# Side-chain changes in a minibinder against MoeA

The starting design is a 79-residue minibinder that meets its target, molybdopterin molybdenumtransferase MoeA from a Planctomycetales bacterium, through its first strand, its second helix and the loop before that helix. All structures and binding outcomes here are computed, not measured in the laboratory.

Target sequence: MTHDQAKRLFRKAVECLVDEGGPVKERLLIAYASQLSRIAPSELPPKMVSGFDGFQVKLGQDEVVGDRGNAAAEIAKMSDAEASDIARAVFAMFCDLHDIE

Starting design: SFVVLRLTQEREGGVLRTTVRMVDEANPDPANAVEATEEIPLAALEAEEEEDDEGGRRAHARAIRRAMDRARRLLERRQ

Co-folded model of the target and the binder:
Amino acid sequence: MTHDQAKRLFRKAVECLVDEGGPVKERLLIAYASQLSRIAPSELPPKMVSGFDGFQVKLGQDEVVGDRGNAAAEIAKMSDAEASDIARAVFAMFCDLHDIE
Amino acid sequence: SFVVLRLTQEREGGVLRTTVRMVDEANPDPANAVEATEEIPLAALEAEEEEDDEGGRRAHARAIRRAMDRARRLLERRQ
Repeated sequence: MTHDQAKRLFRKAVECLVDEGGPVKERLLIAYASQLSRIAPSELPPKMVSGFDGFQVKLGQDEVVGDRGNAAAEIAKMSDAEASDIARAVFAMFCDLHDIE
Repeated sequence: SFVVLRLTQEREGGVLRTTVRMVDEANPDPANAVEATEEIPLAALEAEEEEDDEGGRRAHARAIRRAMDRARRLLERRQ
């Protein structure tokens, strides 16, 4: 199973998170809204699905495409430290998907 | 610093429309929020995807960043 689309979307999400400039909460929202929200759980290896699903429940994925109001509200409530922890979790999932140590 | 209160991306009328609503934490009353919108023709989005794998995959993020930058500039001009 190749998982090519999920790999590309996670790569782009990580790029959003590591770009210079901007607060971490803004970078996390860009990464989620533009990339991570587009990943269907069926595109992931089975071992990653439960962790990714927990991430999406926290940010309140909106089944109506295009409205990320809940994700923006949840991220706005976070401290920078909390957002950094989530960014680290996204990076860990990226590494698992790409087999990077 | 500035906080995003709402972000939407919608595909309508052949465009991708990205809207950001933002407020300055120093003046956090929602009445002080600004709103900025960026539109990208869907045909242009598809052309970027064909020209550059990296650039094409970043088009959604770029739209969001542009909308955020515009909203930030609006808030900064009120100072």

In the binder's first strand, L7 and Q9 form backbone hydrogen bonds with target R68 and G66, and R6 pairs with target D67. In its second helix, I64 and M68 cover the surface around target L29 and I30, while R72 pairs with target E26. Binder E54, R57 and R58 face a charged patch comprising target R8, R11, K12 and E15. Every change is made to the binder and compared with the current lead, initially the starting design.

## 1. R65L

Introducing R65L brings a predicted decline in binding. The arginine, in the second helix, only grazes target D19 and I30. The leucine design cannot be placed reliably, so its contacts cannot explain the decline.

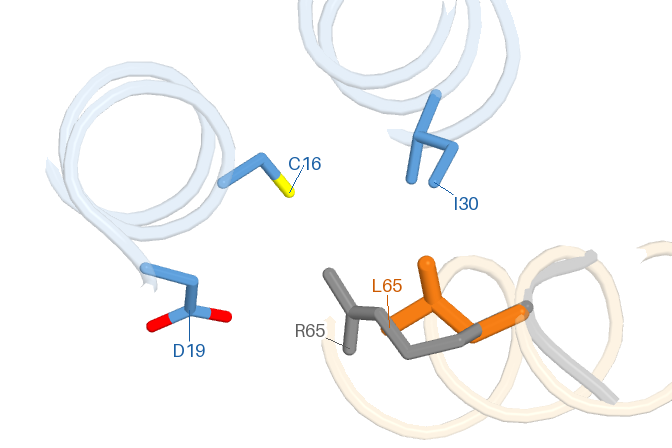
R65L overlaid on the earlier pose near target C16, D19 and I30, with the old side chain gray, the new one orange and target residues blue. These views use one predicted model apiece and draw its polar contacts as dashes; the description keeps to bonds found in a majority of the models.

## 2. A61L

The change modeled here is A61L, and it appears to impair binding. The alanine, also in the second helix, lightly touches target C16, I30 and S34. With leucine the pose is uncertain, and the larger side chain may simply lack room.

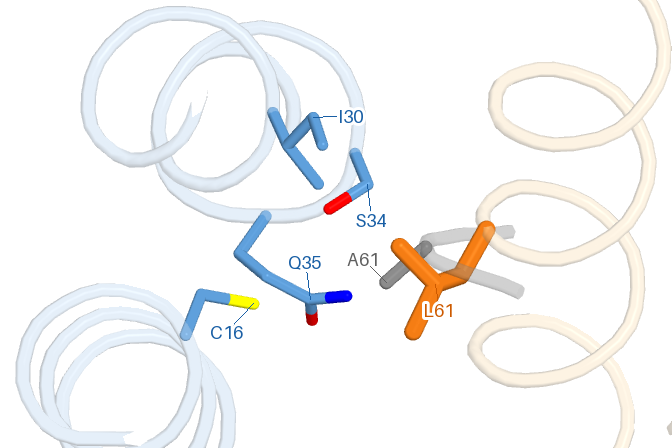
A61L with target C16, I30, S34 and Q35.

## 3. R57Q

For R57Q, the predicted verdict is a greatly improved binder. The arginine lies against target R8 and K12, with its positive charge close to target R8 and R11. Glutamine instead rests against target L9 and Q35 and keeps the backbone hydrogen bond to Q35. Relief of charge repulsion probably explains the gain. This design becomes the current lead.

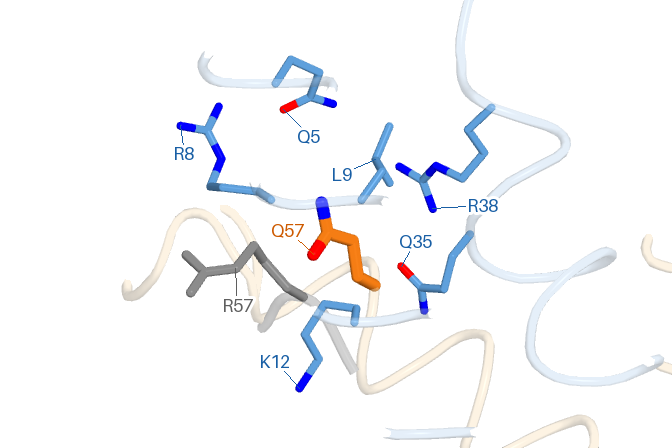
R57Q with target Q5, R8, L9, K12, Q35 and R38.

## 4. V3I + D53H

With V3I + D53H, binding is expected to be weaker than in the current lead. In the first strand, isoleucine only brushes target A76, against which valine sits snugly. In the loop, histidine touches target R8 as aspartate does, but offers no complementary charge. Either change could be responsible, and new hydrogen bonds from binder Q57 to target R8 and Q35 do not compensate.

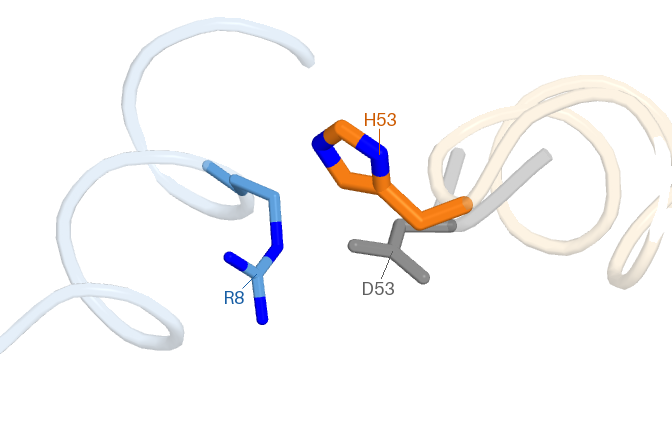
D53H beside target R8.

## 5. R58F

Introducing R58F gives essentially no shift in predicted binding. Phenylalanine removes a positive charge near target K12 and leans on target E15. Meanwhile, binder D53, E54 and Q57 lose contacts with target R8, R11 and L9, respectively. Gains and losses may cancel, and the current lead stays.

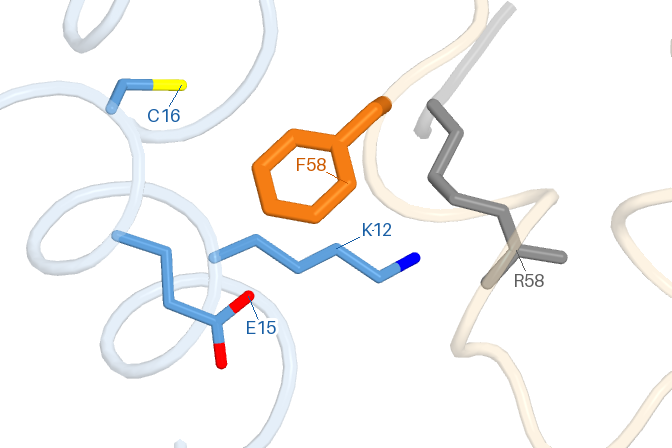
R58F with target K12, E15 and C16.

## 6. E49D

Modeling E49D suggests enhanced binding. Neither glutamate nor the shorter aspartate holds a steady target contact from this loop position, and binder Q57 loses its contacts with target L9 and Q35. The contacts therefore do not explain the improvement. E49D joins R57Q in the current lead.

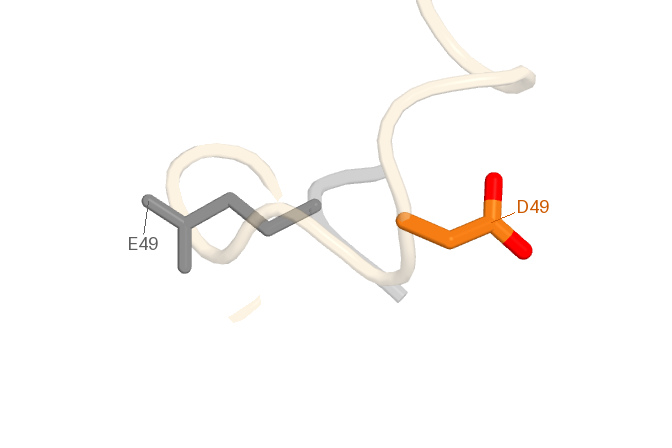
E49D with the old binder overlaid on the new pose, and no target residue near enough to draw.

## 7. R65K

The computed verdict on R65K is an impaired binder. In the current lead, the arginine forms a salt bridge with target E26 and lies along target I30. Lysine touches target E20 instead. Binder Q57 regains its contacts, but H60 and I64 both lose target S34, and I64 also loses A33. Positive charge alone seems insufficient here, so arginine's reach and flat head group may matter.

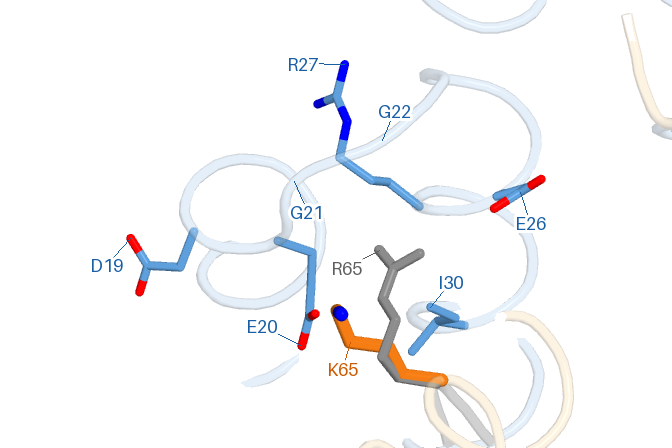
R65K with target D19, E20, G21, G22, E26, R27 and I30.

## 8. M22L + M68R

With M22L + M68R, modeled binding is far weaker than in the current lead. Binder M22, in the second strand, only skims target E26, whereas M68 nestles against target E26, L29 and I30. No dependable pose emerges for the new design. Placing a charge on this largely hydrophobic surface is a plausible cause, although the changes are not tested separately.

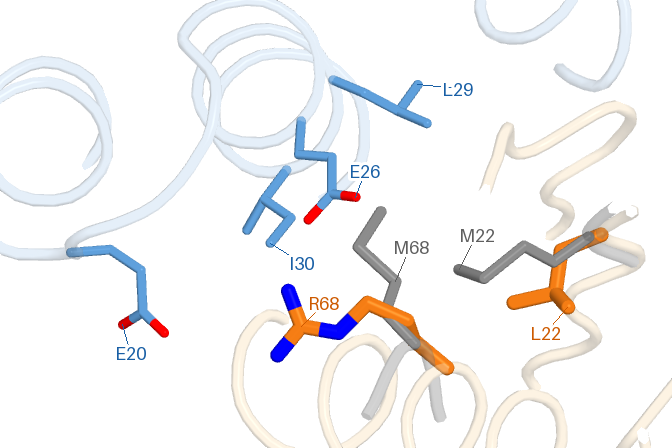
M68R and M22L with target E20, E26, L29 and I30.

## 9. R58Q + R72N

Introducing R58Q + R72N produces a large predicted decline. In the current lead, binder R58 lies against target K12 and forms a salt bridge with target E15, while R72 forms one with target E26. The shorter, neutral replacements make only glancing contact with target K12 and E26, respectively. The lost ion pairs probably account for the decline, though each one's share is unknown.

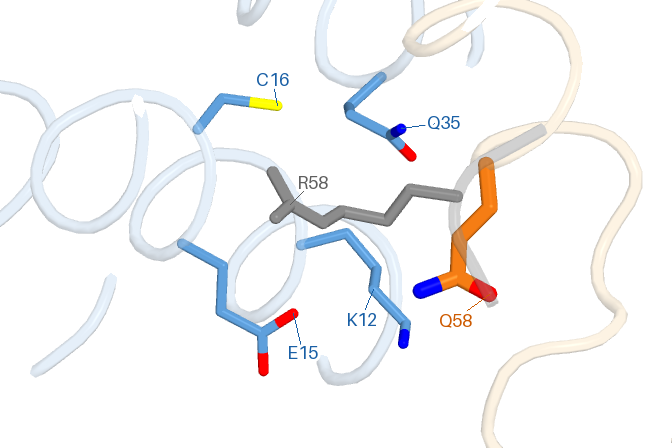
R58Q with target K12, E15, C16 and Q35.

## 10. D53N + R58F

The model of D53N + R58F indicates enhanced binding. Loop position 53 has no steady contact before or after. Phenylalanine gives up the salt bridge to target E15 but spreads across target K12, E15 and C16. Salt bridges appear from binder E48 to target R38 and from binder D49 to target K12, and the backbone of binder Q57 also hydrogen bonds to that lysine.

R58F alone is neutral in design 5, which lacks E49D, so the gain cannot be assigned to either change. Both are carried into the current lead.

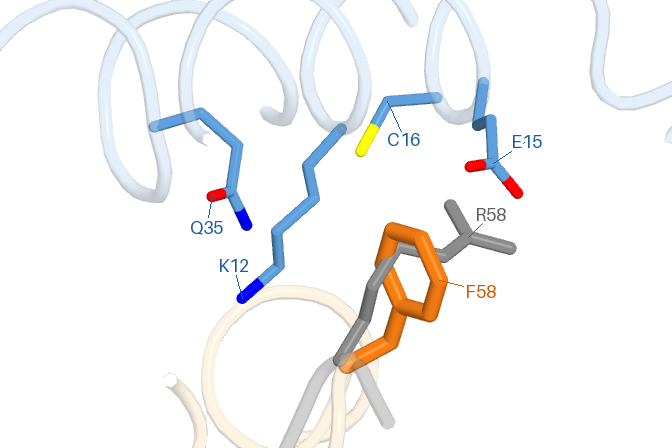
R58F with target K12, E15, C16 and Q35.

## 11. F58S

For F58S, the prediction is an impaired binder. Serine hydrogen bonds to target Q35 but gives up the ring's coverage of target K12, E15 and C16. Binder L7 gains contact with target A33, yet E48 loses its salt bridges to target K12 and R38, and D49 its bridge to K12. A large side chain here may both fill the surface and steady the nearby ion pairs.

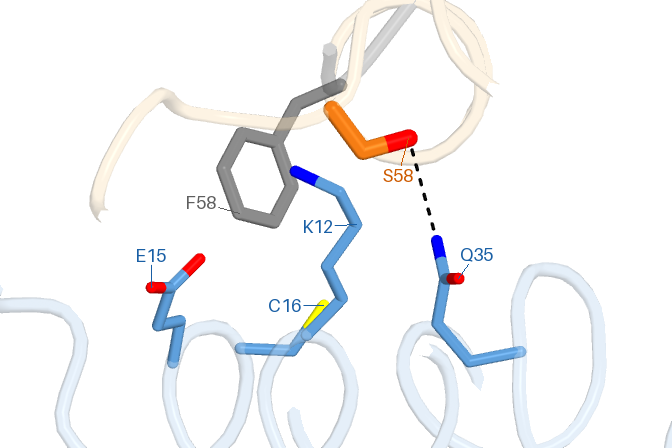
F58S with target K12, E15, C16 and Q35.

## 12. D49E

With D49E, binding is computed to be much weaker than in the current lead. Aspartate now touches target R8 and pairs with target K12 and R38, while glutamate keeps only R38. Neighboring binder E48 loses its bonds to target K12, Q35 and R38, although binder H60 gains a hydrogen bond to R38. In agreement with design 6, the shorter acid is preferred, perhaps because it lets the loop settle against the basic patch.

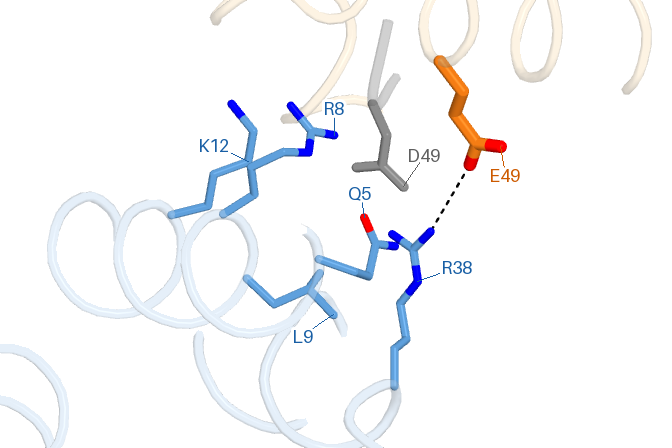
D49E with target Q5, R8, L9, K12 and R38.

## 13. H60E

Introducing H60E lowers predicted binding. Both side chains touch target S34 from the second helix, but binder E48 loses its bonds to target K12, Q35 and R38. The added negative charge may disturb the binder's nearby acidic residues.

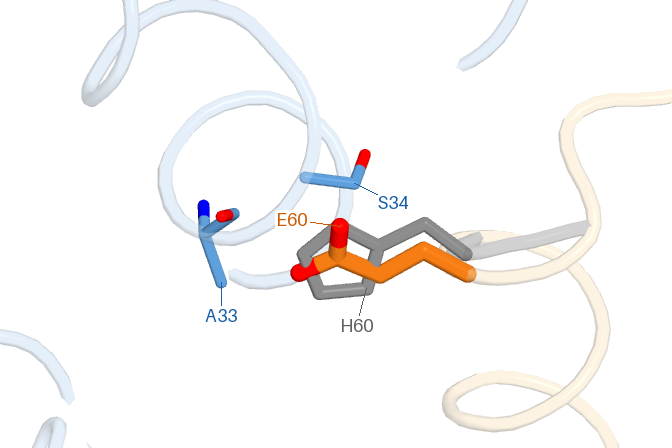
H60E with target A33 and S34.

## 14. E25D

The modeled change E25D appears to leave binding about the same. The binder's loop glutamate just reaches target K25, and aspartate makes no lasting contact. Such a marginal interaction probably contributes little, and the change is not kept.

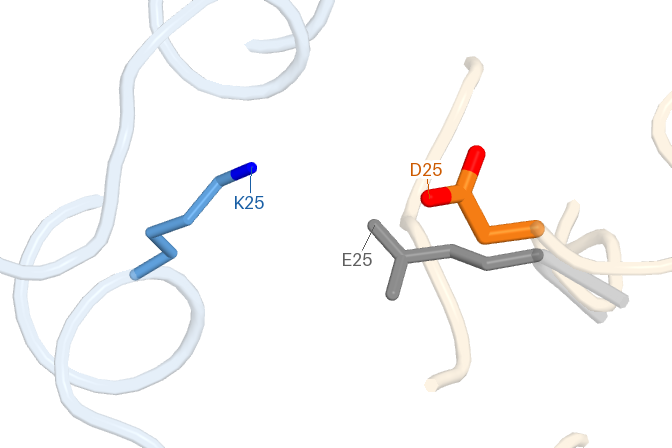
Binder E25D near target K25.

## 15. I64V

The computed verdict on I64V is a weaker binder. Both side chains contact target I30, and the design even gains contacts from binder L7 to target A33 and G69, and from binder E48 to target K12. These do not explain the decline, though the smaller valine may fill the hydrophobic interface less completely.

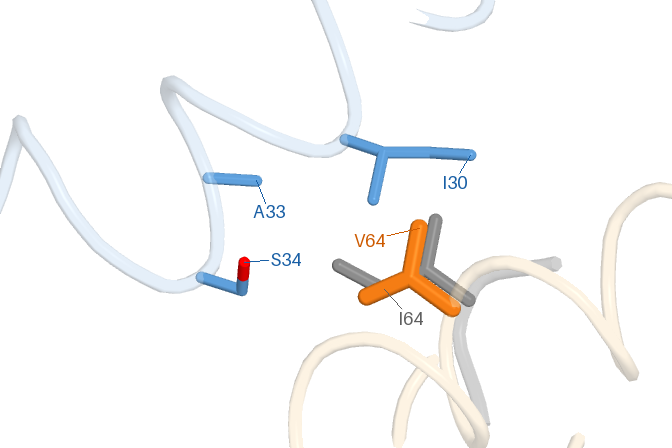
I64V with target I30, A33 and S34.

## 16. M22Y + E51W

With M22Y + E51W, binding is predicted to be far weaker than in the current lead. Tyrosine turns a faint contact with target E26 into close packing and a hydrogen bond, while loop position 51 makes no steady contact in either form. Binder L7 gains target A33 and G69, but E48 loses its bonds to target Q35 and R38, and D49 its bridge to target K12. Tryptophan may distort the acidic loop, but its effect cannot be separated from the tyrosine's.

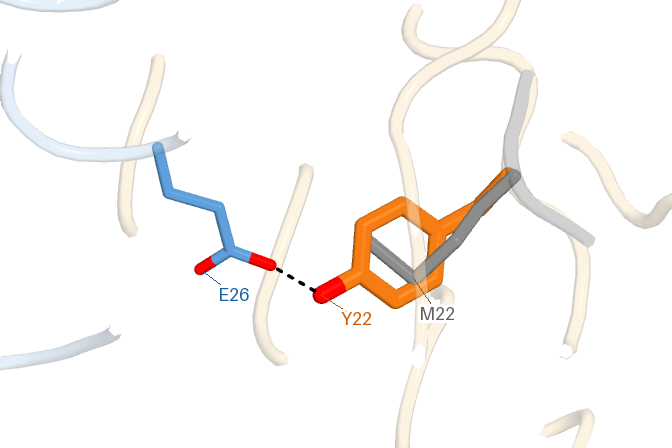
M22Y beside target E26.

## The final design and what the target favors

The best overall is design 10, carrying E49D + D53N + R57Q + R58F. Its interface is modeled with confidence, and its predicted binding is far better than that of the starting design.

Final design: SFVVLRLTQEREGGVLRTTVRMVDEANPDPANAVEATEEIPLAALEAEDEEDNEGGQFAHARAIRRAMDRARRLLERRQ

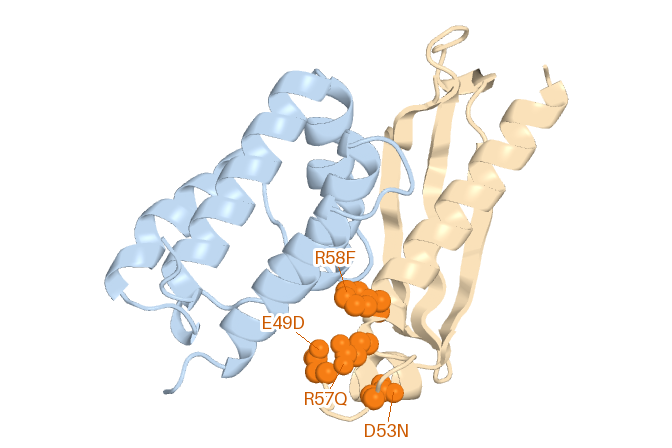
The final complex, with the target pale blue, the binder pale orange and side chains that differ from the start shown as orange spheres.

The predictions favor a binder whose first strand pairs with target G66 and R68, with binder R6 beside target D67. Over target L29 and I30, they favor keeping hydrophobic binder residues L7, I64 and M68, with a small alanine at 61. Near target E26, they support arginine at binder position 65 and, less directly, at 72.

Facing target R8, K12 and R38, the favored binder has glutamate at 48, specifically aspartate at 49, and neutral glutamine at 57. Position 58 suits a large side chain such as phenylalanine across target K12, E15 and C16.

The predictions argue against arginine at binder position 57, glutamate at 49 or 60, leucine at 61, leucine or lysine at 65, and smaller side chains at 58 or 64. A new local hydrogen bond is poor compensation when the ion pairs of binder E48 and D49 are lost.